A binder for this site on a DinB-like domain-containing protein from the Terrabacteria group had a mixed surface to cover: helices rich in leucine and phenylalanine, interspersed with arginines and acidic side chains. Covering hydrocarbon is generally favorable, but stripping water from a charge is costly unless a partner replaces it. All structures and binding effects here were inferred by computation, not observed.

The target sequence was: MELLGHLVDAEIVMSGRYRWTVSQDQPPLLGYDQDQWVARLRHNDDQPGELLAVFTALRAANLLLWQRTSADDRERVAMHAERGPESYGLMFRMLAGHDRFHLDQMLTTLRELRAAR

The starting 94-residue minibinder was: SEEESEEMSEEDEELEEEIEKAAEELLNRIEADPKLAKKFYKMLEENGLIEGYDKEGAKEVLRDMLREMKKEYGEEIEVLELYLYALFRAVLNF

Structure prediction before any mutation:
């Protein structure tokens, strides 16, 4: 349940970040502690089908926002206390890259297992 | 001797049945979305995991994914099925 819960949590956090960055002038970029979210939010008490439904709805909403926002909107920034400005476009691509990394890691594992046969 | 050579206990048989069912269901979910299915099969072929459109080969890949994730994370097979589906949608339909 932690894996699926993490996908949902990341999508929730990024949903807020996208919306604040597009709608406000240089809002603060609120960090979060992924390990504490896993430990405190008790994803093991959820049903996996319900988590999938939440993730699906959130991703759909975030894609709709992306599709309607302009190139100028995507250059708008939120302000991280240490890293400085981060654009909406960068945030969106970083979430995609994070998901892509997990998938690529699994594909590499499968290729290695088959080569060892 | 025979107990040592037998790799499938009752618990292992139940786990493999769960994996086979989940891989079938996961492939059905993927194929219910033609755009996702096209990208999924392309991804598997580009990674050398199948040749051409190979539904049985793709199902075997999904079984391997579920097996490896069960070993690594210890989560229920049904949870891993839904996680993988969410991950494929997140990456391939992005």
């Amino acid at each position: 349940m932690e894996l699926l819960g993490h996908l949902v949590d990341a999508e929730i956090v990024m949903s807020g970040r996208y919306r604040w960055t597009v709608s406000q002038d240089q809002p603060p970029l609120l960090g979060y502690d992924q390990d504490q979210w896993v430990a405190r939010l008790r994803h093991n008490d959820d049903q996996p089908g319900e988590l999938l439904a939440v993730f699906t709805a959130l991703r759909a909403a975030n894609l709709l926002l992306w599709q309607r926002t302009s190139a100028d909107d995507r250059e708008r920034v939120a302000m991280h206390a240490e890293r400085g400005p981060e654009s909406y476009g960068l945030m969106f691509r970083m979430l995609a890259g994070h998901d892509r990394f997990h998938l690529d890691q699994m594909l590499t594992t499968l290729r290695e297992l088959r080569a060892a046969r | 001797s025979e107990e040592e050579s037998e790799e499938m206990s009752e618990e292992d048989e139940e786990l493999e049945e769960e994996i086979e069912k989940a891989a079938e269901e996961l492939l059905n979910r993927i194929e219910a979305d033609p755009k996702l299915a096209k990208k999924f099969y392309k991804m598997l072929e580009e990674n050398g995991l199948i040749e051409g459109y190979d539904k049985e080969g793709a199902k075997e890949v999904l079984r391997d994914m579920l097996r490896e994730m069960k070993k690594e994370y210890g989560e229920e097979i049904e949870v891993l099925e839904l996680y993988l589906y969410a991950l494929f949608r997140a990456v391939l339909n992005f």

Each round mutated the parent, the best binder up to that point. Mutated residues belong to the binder, and the partners named for them belong to the target.

Round 1 made R89G/A90E in helix 5. Arg89 had grazed target Thr56, while Ala90 lay against Phe55 and hydrogen-bonded to Arg59 through its backbone. Introducing the pair lowered predicted affinity. Gly89 made no lasting contact. Glu90 gained a salt bridge to Arg59 but sat near target Glu11 and Asp99, so repulsion may have outweighed the gain; glycine may also have weakened the helix.

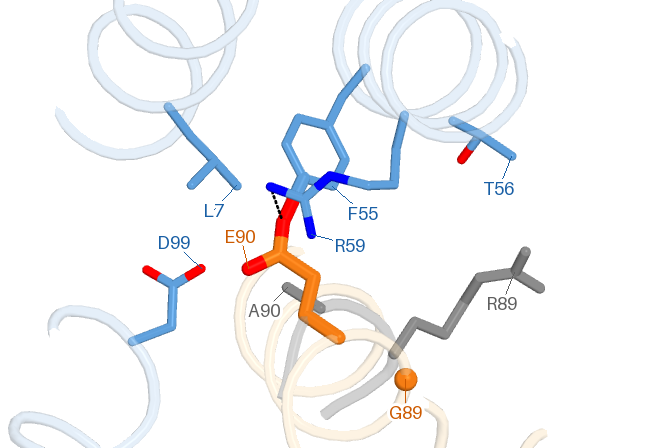
R89G/A90E near target Phe55, Thr56, Arg59 and Asp99, with old side chains gray, new ones orange and target residues blue. Here and below, any dashes link polar atoms that lie close in one sampled model; the text goes by what most predictions agree on, which may be fewer bonds.

Round 2 tried Y41F/E60K/V91H. Tyr41 had no regular partner, Glu60 brushed Arg114, and Val91 nestled against Asp99, Arg100 and Leu103. Grafting these onto the parent greatly loosened its modelled grip. No reliable complex emerged, so I could only suspect that histidine was too bulky and polar for the valine's place.

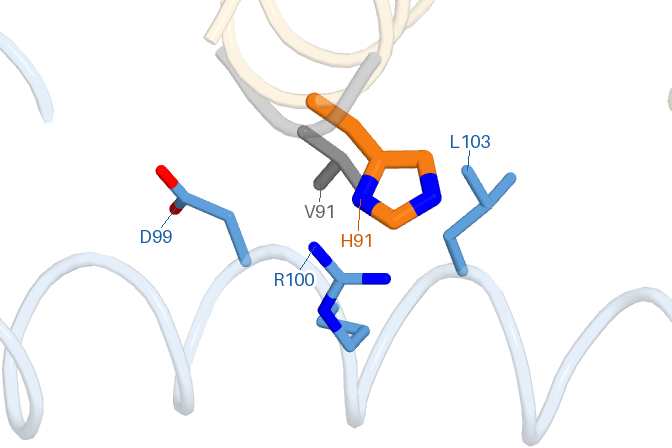
V91H beside target Asp99, Arg100 and Leu103.

Round 3 brought N47I/L49K/F94L. Asn47 had touched Leu107 and hydrogen-bonded to Arg111, loop residue Leu49 lay across Leu110, Arg111 and Arg114, and Phe94 met Phe92 and Ala96. Once these were made, the binder was expected to hold far more loosely, and its placement became uncertain. Putting lysine beside the target's arginines and removing the asparagine's hydrogen bond were both plausible causes.

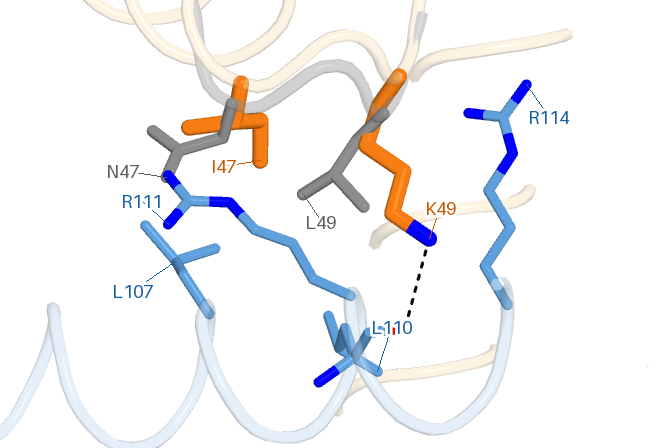
N47I/L49K near target Leu107, Leu110, Arg111 and Arg114.

Round 4 tested D64E/L82E. Asp64, in helix 4, had formed salt bridges with Arg114 and Arg117, and Leu82 covered Pro48 and Leu52. Next to the parent, the variant was predicted to bind worse. Glu64 kept Arg114 and reached Leu110. Glu82 retained only Leu52, which binder Tyr85 no longer touched. A carboxylate on that nonpolar patch seemed the likelier problem.

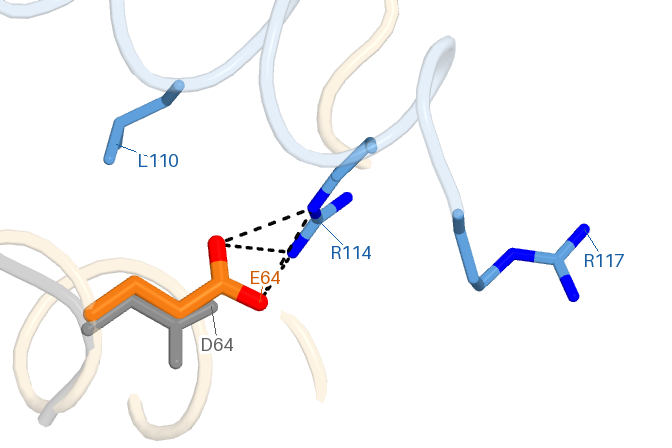
D64E with target Leu110, Arg114 and Arg117.

Round 5 made D64E/Y83S, again changing the aspartate and also replacing a tyrosine that leaned on Leu3 and Leu7. The calculations suggested better binding, and this became the parent. Glu64 behaved as before, while Ser83 fitted against Leu3 and Leu4. Binder Tyr73 shifted from Leu3 to target Glu2, and binder Glu75 came near that same acid. A smaller residue perhaps let helix 5 settle more comfortably, though neither mutation was tested alone.

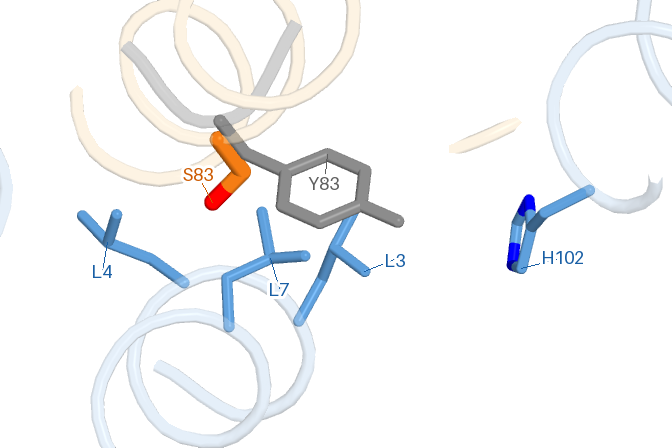
Y83S among target Leu3, Leu4, Leu7 and His102.

Round 6 tried N47V/L49I/V61F. Asn47 still hydrogen-bonded to Arg111, Leu49 rested on Leu110 and Arg114, and Val61 skimmed those same two. Introducing the set sharply reduced computed affinity and left no trustworthy arrangement to inspect. Losing the amide or crowding this corner might have been responsible.

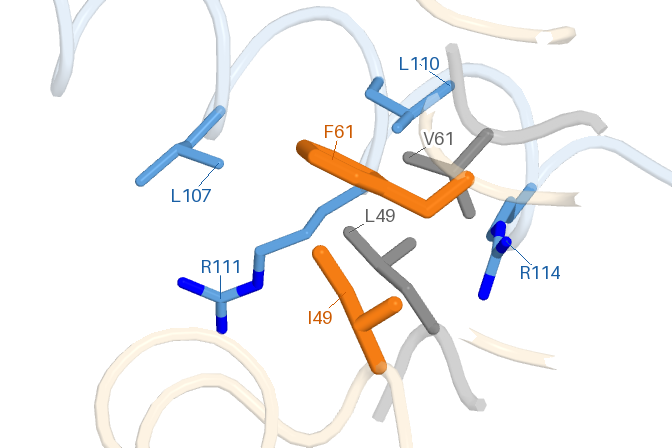
L49I/V61F near target Leu110, Arg111 and Arg114.

Round 7 combined E64Y/L87F/F88L. Glu64 had paired with Arg114, and Leu87 and Phe88 both pressed against Leu103. Grafted onto the parent, these weakened the predicted grip severely. The binder could not be placed with confidence; removing a charge pair while reshaping the hydrophobic center was probably too disruptive.

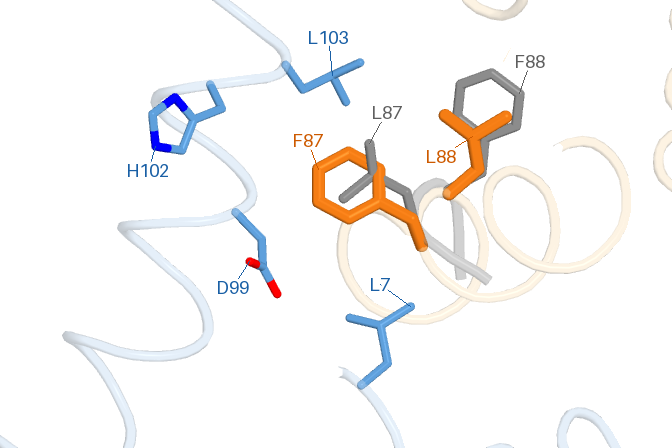
L87F/F88L around target Leu7, His102 and Leu103.

Round 8 made L49F/Y73H/L82I. Leu49 had contacted Leu110 and Arg114, with a backbone hydrogen bond to the latter; Tyr73 touched Glu2, and Leu82 touched Pro48. With these in place, the binder was expected to grip more tightly, and it became the parent. Phe49 lost the backbone bond but spanned Leu110, Arg111 and Arg114, plausibly because a flat ring suits both leucine and arginine. His73 hydrogen-bonded to Glu2, and Ile82 reached Pro48 and Leu52. Binder Glu75 no longer crowded target Glu2, although binder Asn47 and Ala86 lost some packing. Any of the three mutations could have contributed.

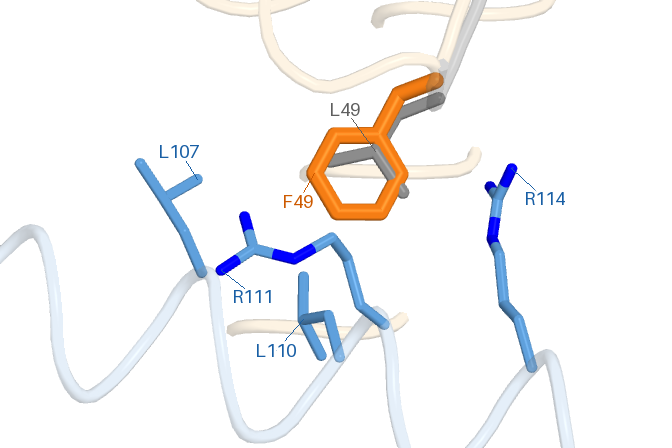
L49F beside target Leu110, Arg111 and Arg114.

Round 9 tested K55R/F94L. Lys55 had no consistent partner, and the terminal Phe94 lay against Arg59, Phe92 and Ala96. Relative to the parent, predicted binding was about equal. Arg55 stayed free and Leu94 kept only Phe92, suggesting that the full ring was dispensable.

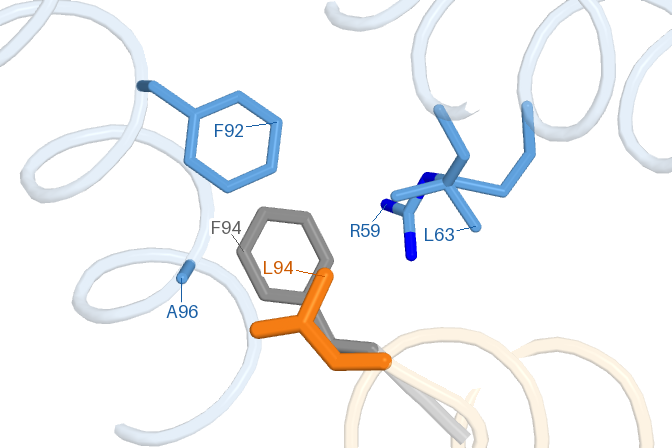
F94L near target Arg59, Phe92 and Ala96.

Round 10 brought N28E/L36F/R89K. Of the old residues, only Arg89 engaged the target, hydrogen-bonding to Thr56. The calculations suggested essentially unchanged binding. Glu28 and Phe36 found no partners, and Lys89 merely brushed Thr56 and Arg59, so that hydrogen bond apparently mattered little.

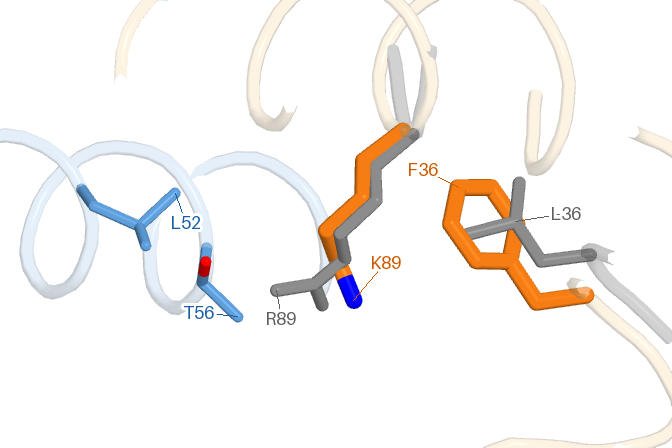
L36F/R89K with target Leu52 and Thr56.

Round 11 made I82V/A90R. Ile82 had covered Pro48 and Leu52, while Ala90 sat against Phe55 and Asp99, its backbone bonded to Arg59. Introducing the pair lowered modelled affinity. Val82 kept its partners and added Leu4. Arg90 formed salt bridges with Glu11 and Asp99 and reached Leu7 and Leu95, but the backbone bond was gone, and binder Phe94 lost Arg59. Burying a large charged group may have cost more than the new contacts repaid.

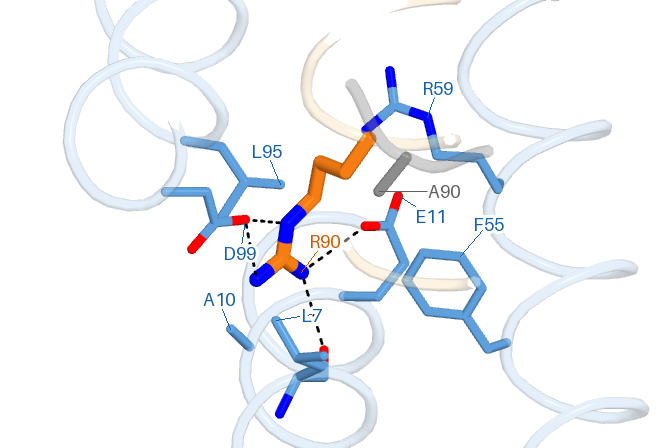
A90R among target Leu7, Glu11, Phe55, Arg59 and Asp99.

Round 12 tried I82V/R89D/F94P, changing the isoleucine over Pro48 and Leu52, the arginine bonded to Thr56, and the ring against Arg59, Phe92 and Ala96. Grafting these on loosened the computed grip drastically. Val82 held both partners, but Asp89 had none and Pro94 only skimmed Leu63. Stripping the end of the binder of contacts seemed the likelier cause.

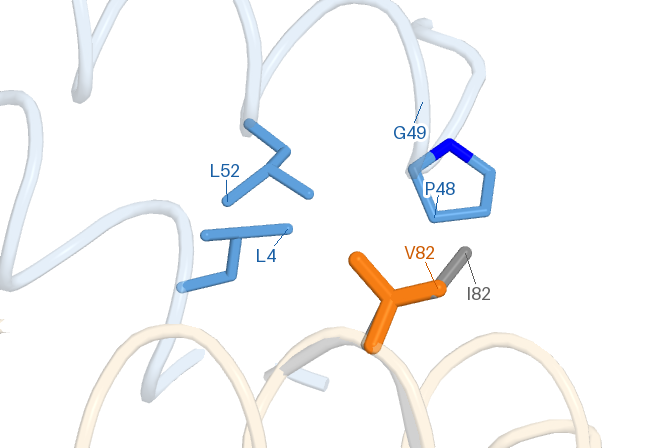
I82V beside target Pro48 and Leu52.

Round 13 paired L27M/F94L. Leu27 had no steady partner, and Phe94 again began against Arg59, Phe92 and Ala96. Once mutated, the binder was expected to hold about as tightly as the parent. Met27 remained uninvolved and Leu94 touched Phe92 and Ala96, again suggesting that an aliphatic side chain sufficed.

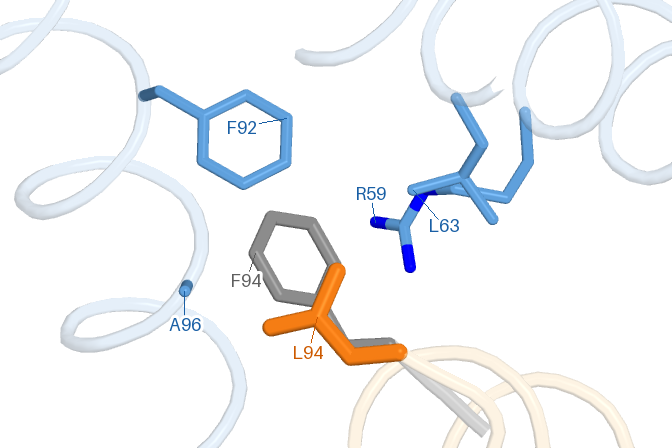
F94L with target Arg59, Phe92 and Ala96.

Round 14 combined F49E/H73D/A90F, replacing the ring over Leu110, Arg111 and Arg114, the histidine bonded to Glu2, and the alanine by Phe55. Beside the parent, the variant was predicted to bind far worse, with no dependable geometry. Lost hydrophobic cover, an acid facing target Glu2 and excess bulk at 90 were all candidates.

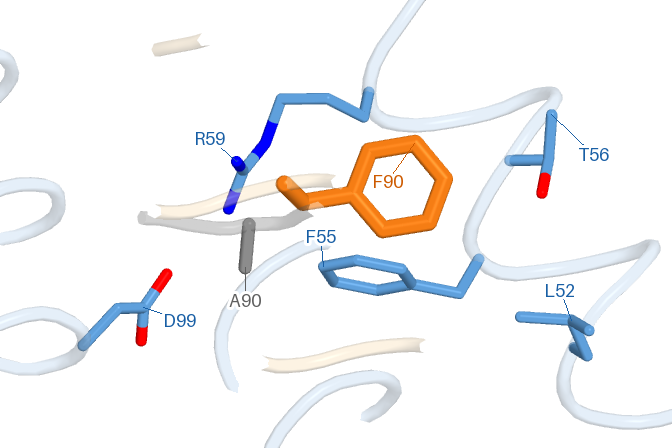
A90F near target Phe55, Arg59 and Asp99.

Round 15 made K35E/K39R in helix 3, where neither lysine had a regular partner. The calculations indicated about the same binding. The replacements also stayed off the target, which probably explained why even a charge reversal was tolerated.

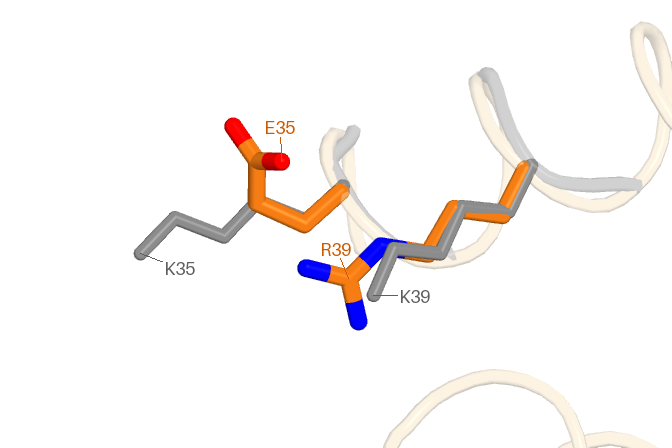
K35E/K39R, with no target residue close enough to draw.

Round 16 tested S83Q/F94H. Ser83 had touched Leu3, and Phe94 met Arg59, Phe92 and Ala96. Introducing these lowered predicted affinity. Gln83 added hydrogen bonds to the backbone of Leu3 and Leu4, but binder Glu75 lost its bond to the backbone of Glu2. His94 kept the ring's partners. The contacts did not clearly explain the decline; crowding at 83 or polarity at 94 might have contributed.

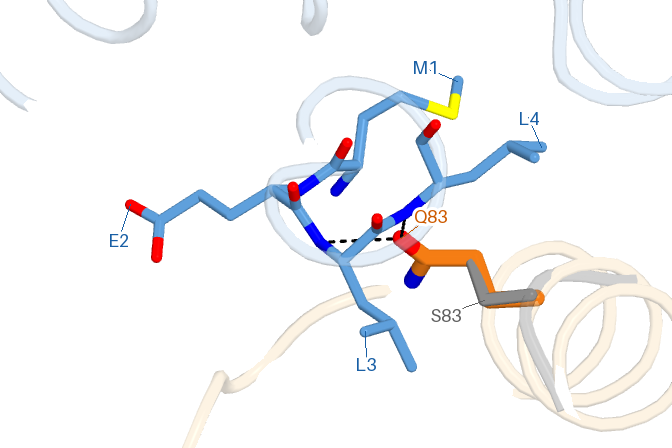
S83Q beside target Met1, Glu2, Leu3 and Leu4.

Round 17 tried L87S/A90G/V91I. Leu87 had lain among Leu3, Leu7, His102 and Leu103, Ala90 against Phe55 and Asp99, and Val91 against Asp99, Arg100 and Leu103. Grafting these onto the parent greatly weakened the modelled grip, and no credible complex formed. Serine and glycine probably hollowed out the center of the interface.

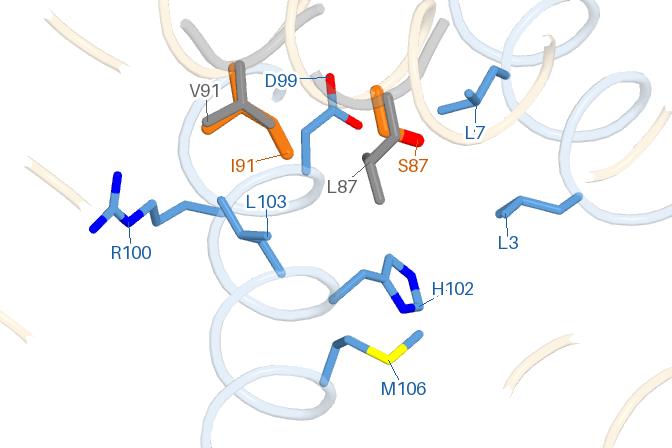
L87S/V91I among target Leu3, Leu7, Asp99, His102 and Leu103.

Round 18 made N47T/S83E/A90P. Asn47 had bonded to Arg111, Ser83 touched Leu3, and Ala90 bonded to Arg59 through its backbone. With these changes, the binder was expected to hold far more loosely, and its position was unresolved. Proline likely distorted helix 5, although a charge against target Leu3 or the lost amide could also have hurt.

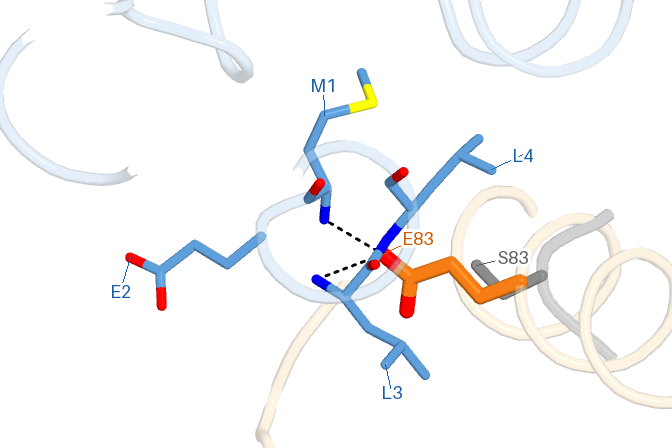
S83E near target Met1, Glu2, Leu3 and Leu4.

The best design overall came from round 8 and carried L49F/D64E/Y73H/L82I/Y83S. It had a confidently modelled interface and was predicted to bind far better than the start.

Its sequence was: SEEESEEMSEEDEELEEEIEKAAEELLNRIEADPKLAKKFYKMLEENGFIEGYDKEGAKEVLREMLREMKKEHGEEIEVLEISLYALFRAVLNF

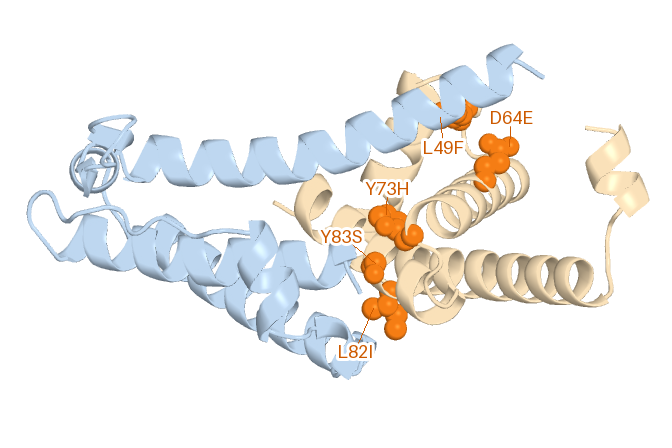
The final complex, target pale blue and binder pale orange, with side chains that differ from the start as orange spheres.

The predictions favored a largely nonpolar helix 5 at the center: binder Leu87, Phe88 and Val91 around target Leu103, a hydrophobic residue at 82 over Pro48 and Leu52, and small residues at 83 and 90, against Leu3 and Phe55. Binder Met43, Met65 and Met69 extended the cover across target Leu107 and Met106. Toward the edges, they favored an aromatic at 49 over Leu110 and the neighboring arginines, an acid at 64 for Arg114 and Arg117, Asn47 for Arg111, and His73 and Glu75 for the target's amino terminus. Phenylalanine or leucine served at 94, and arginine or lysine at 89.

The variants to avoid put charges at 49, 82 or 90, placed glycine or proline along helix 5, or reshaped its hydrophobic center. Because mutations always came in groups, these assignments remained inferences, but added salt bridges and hydrogen bonds did not by themselves ensure better predicted binding.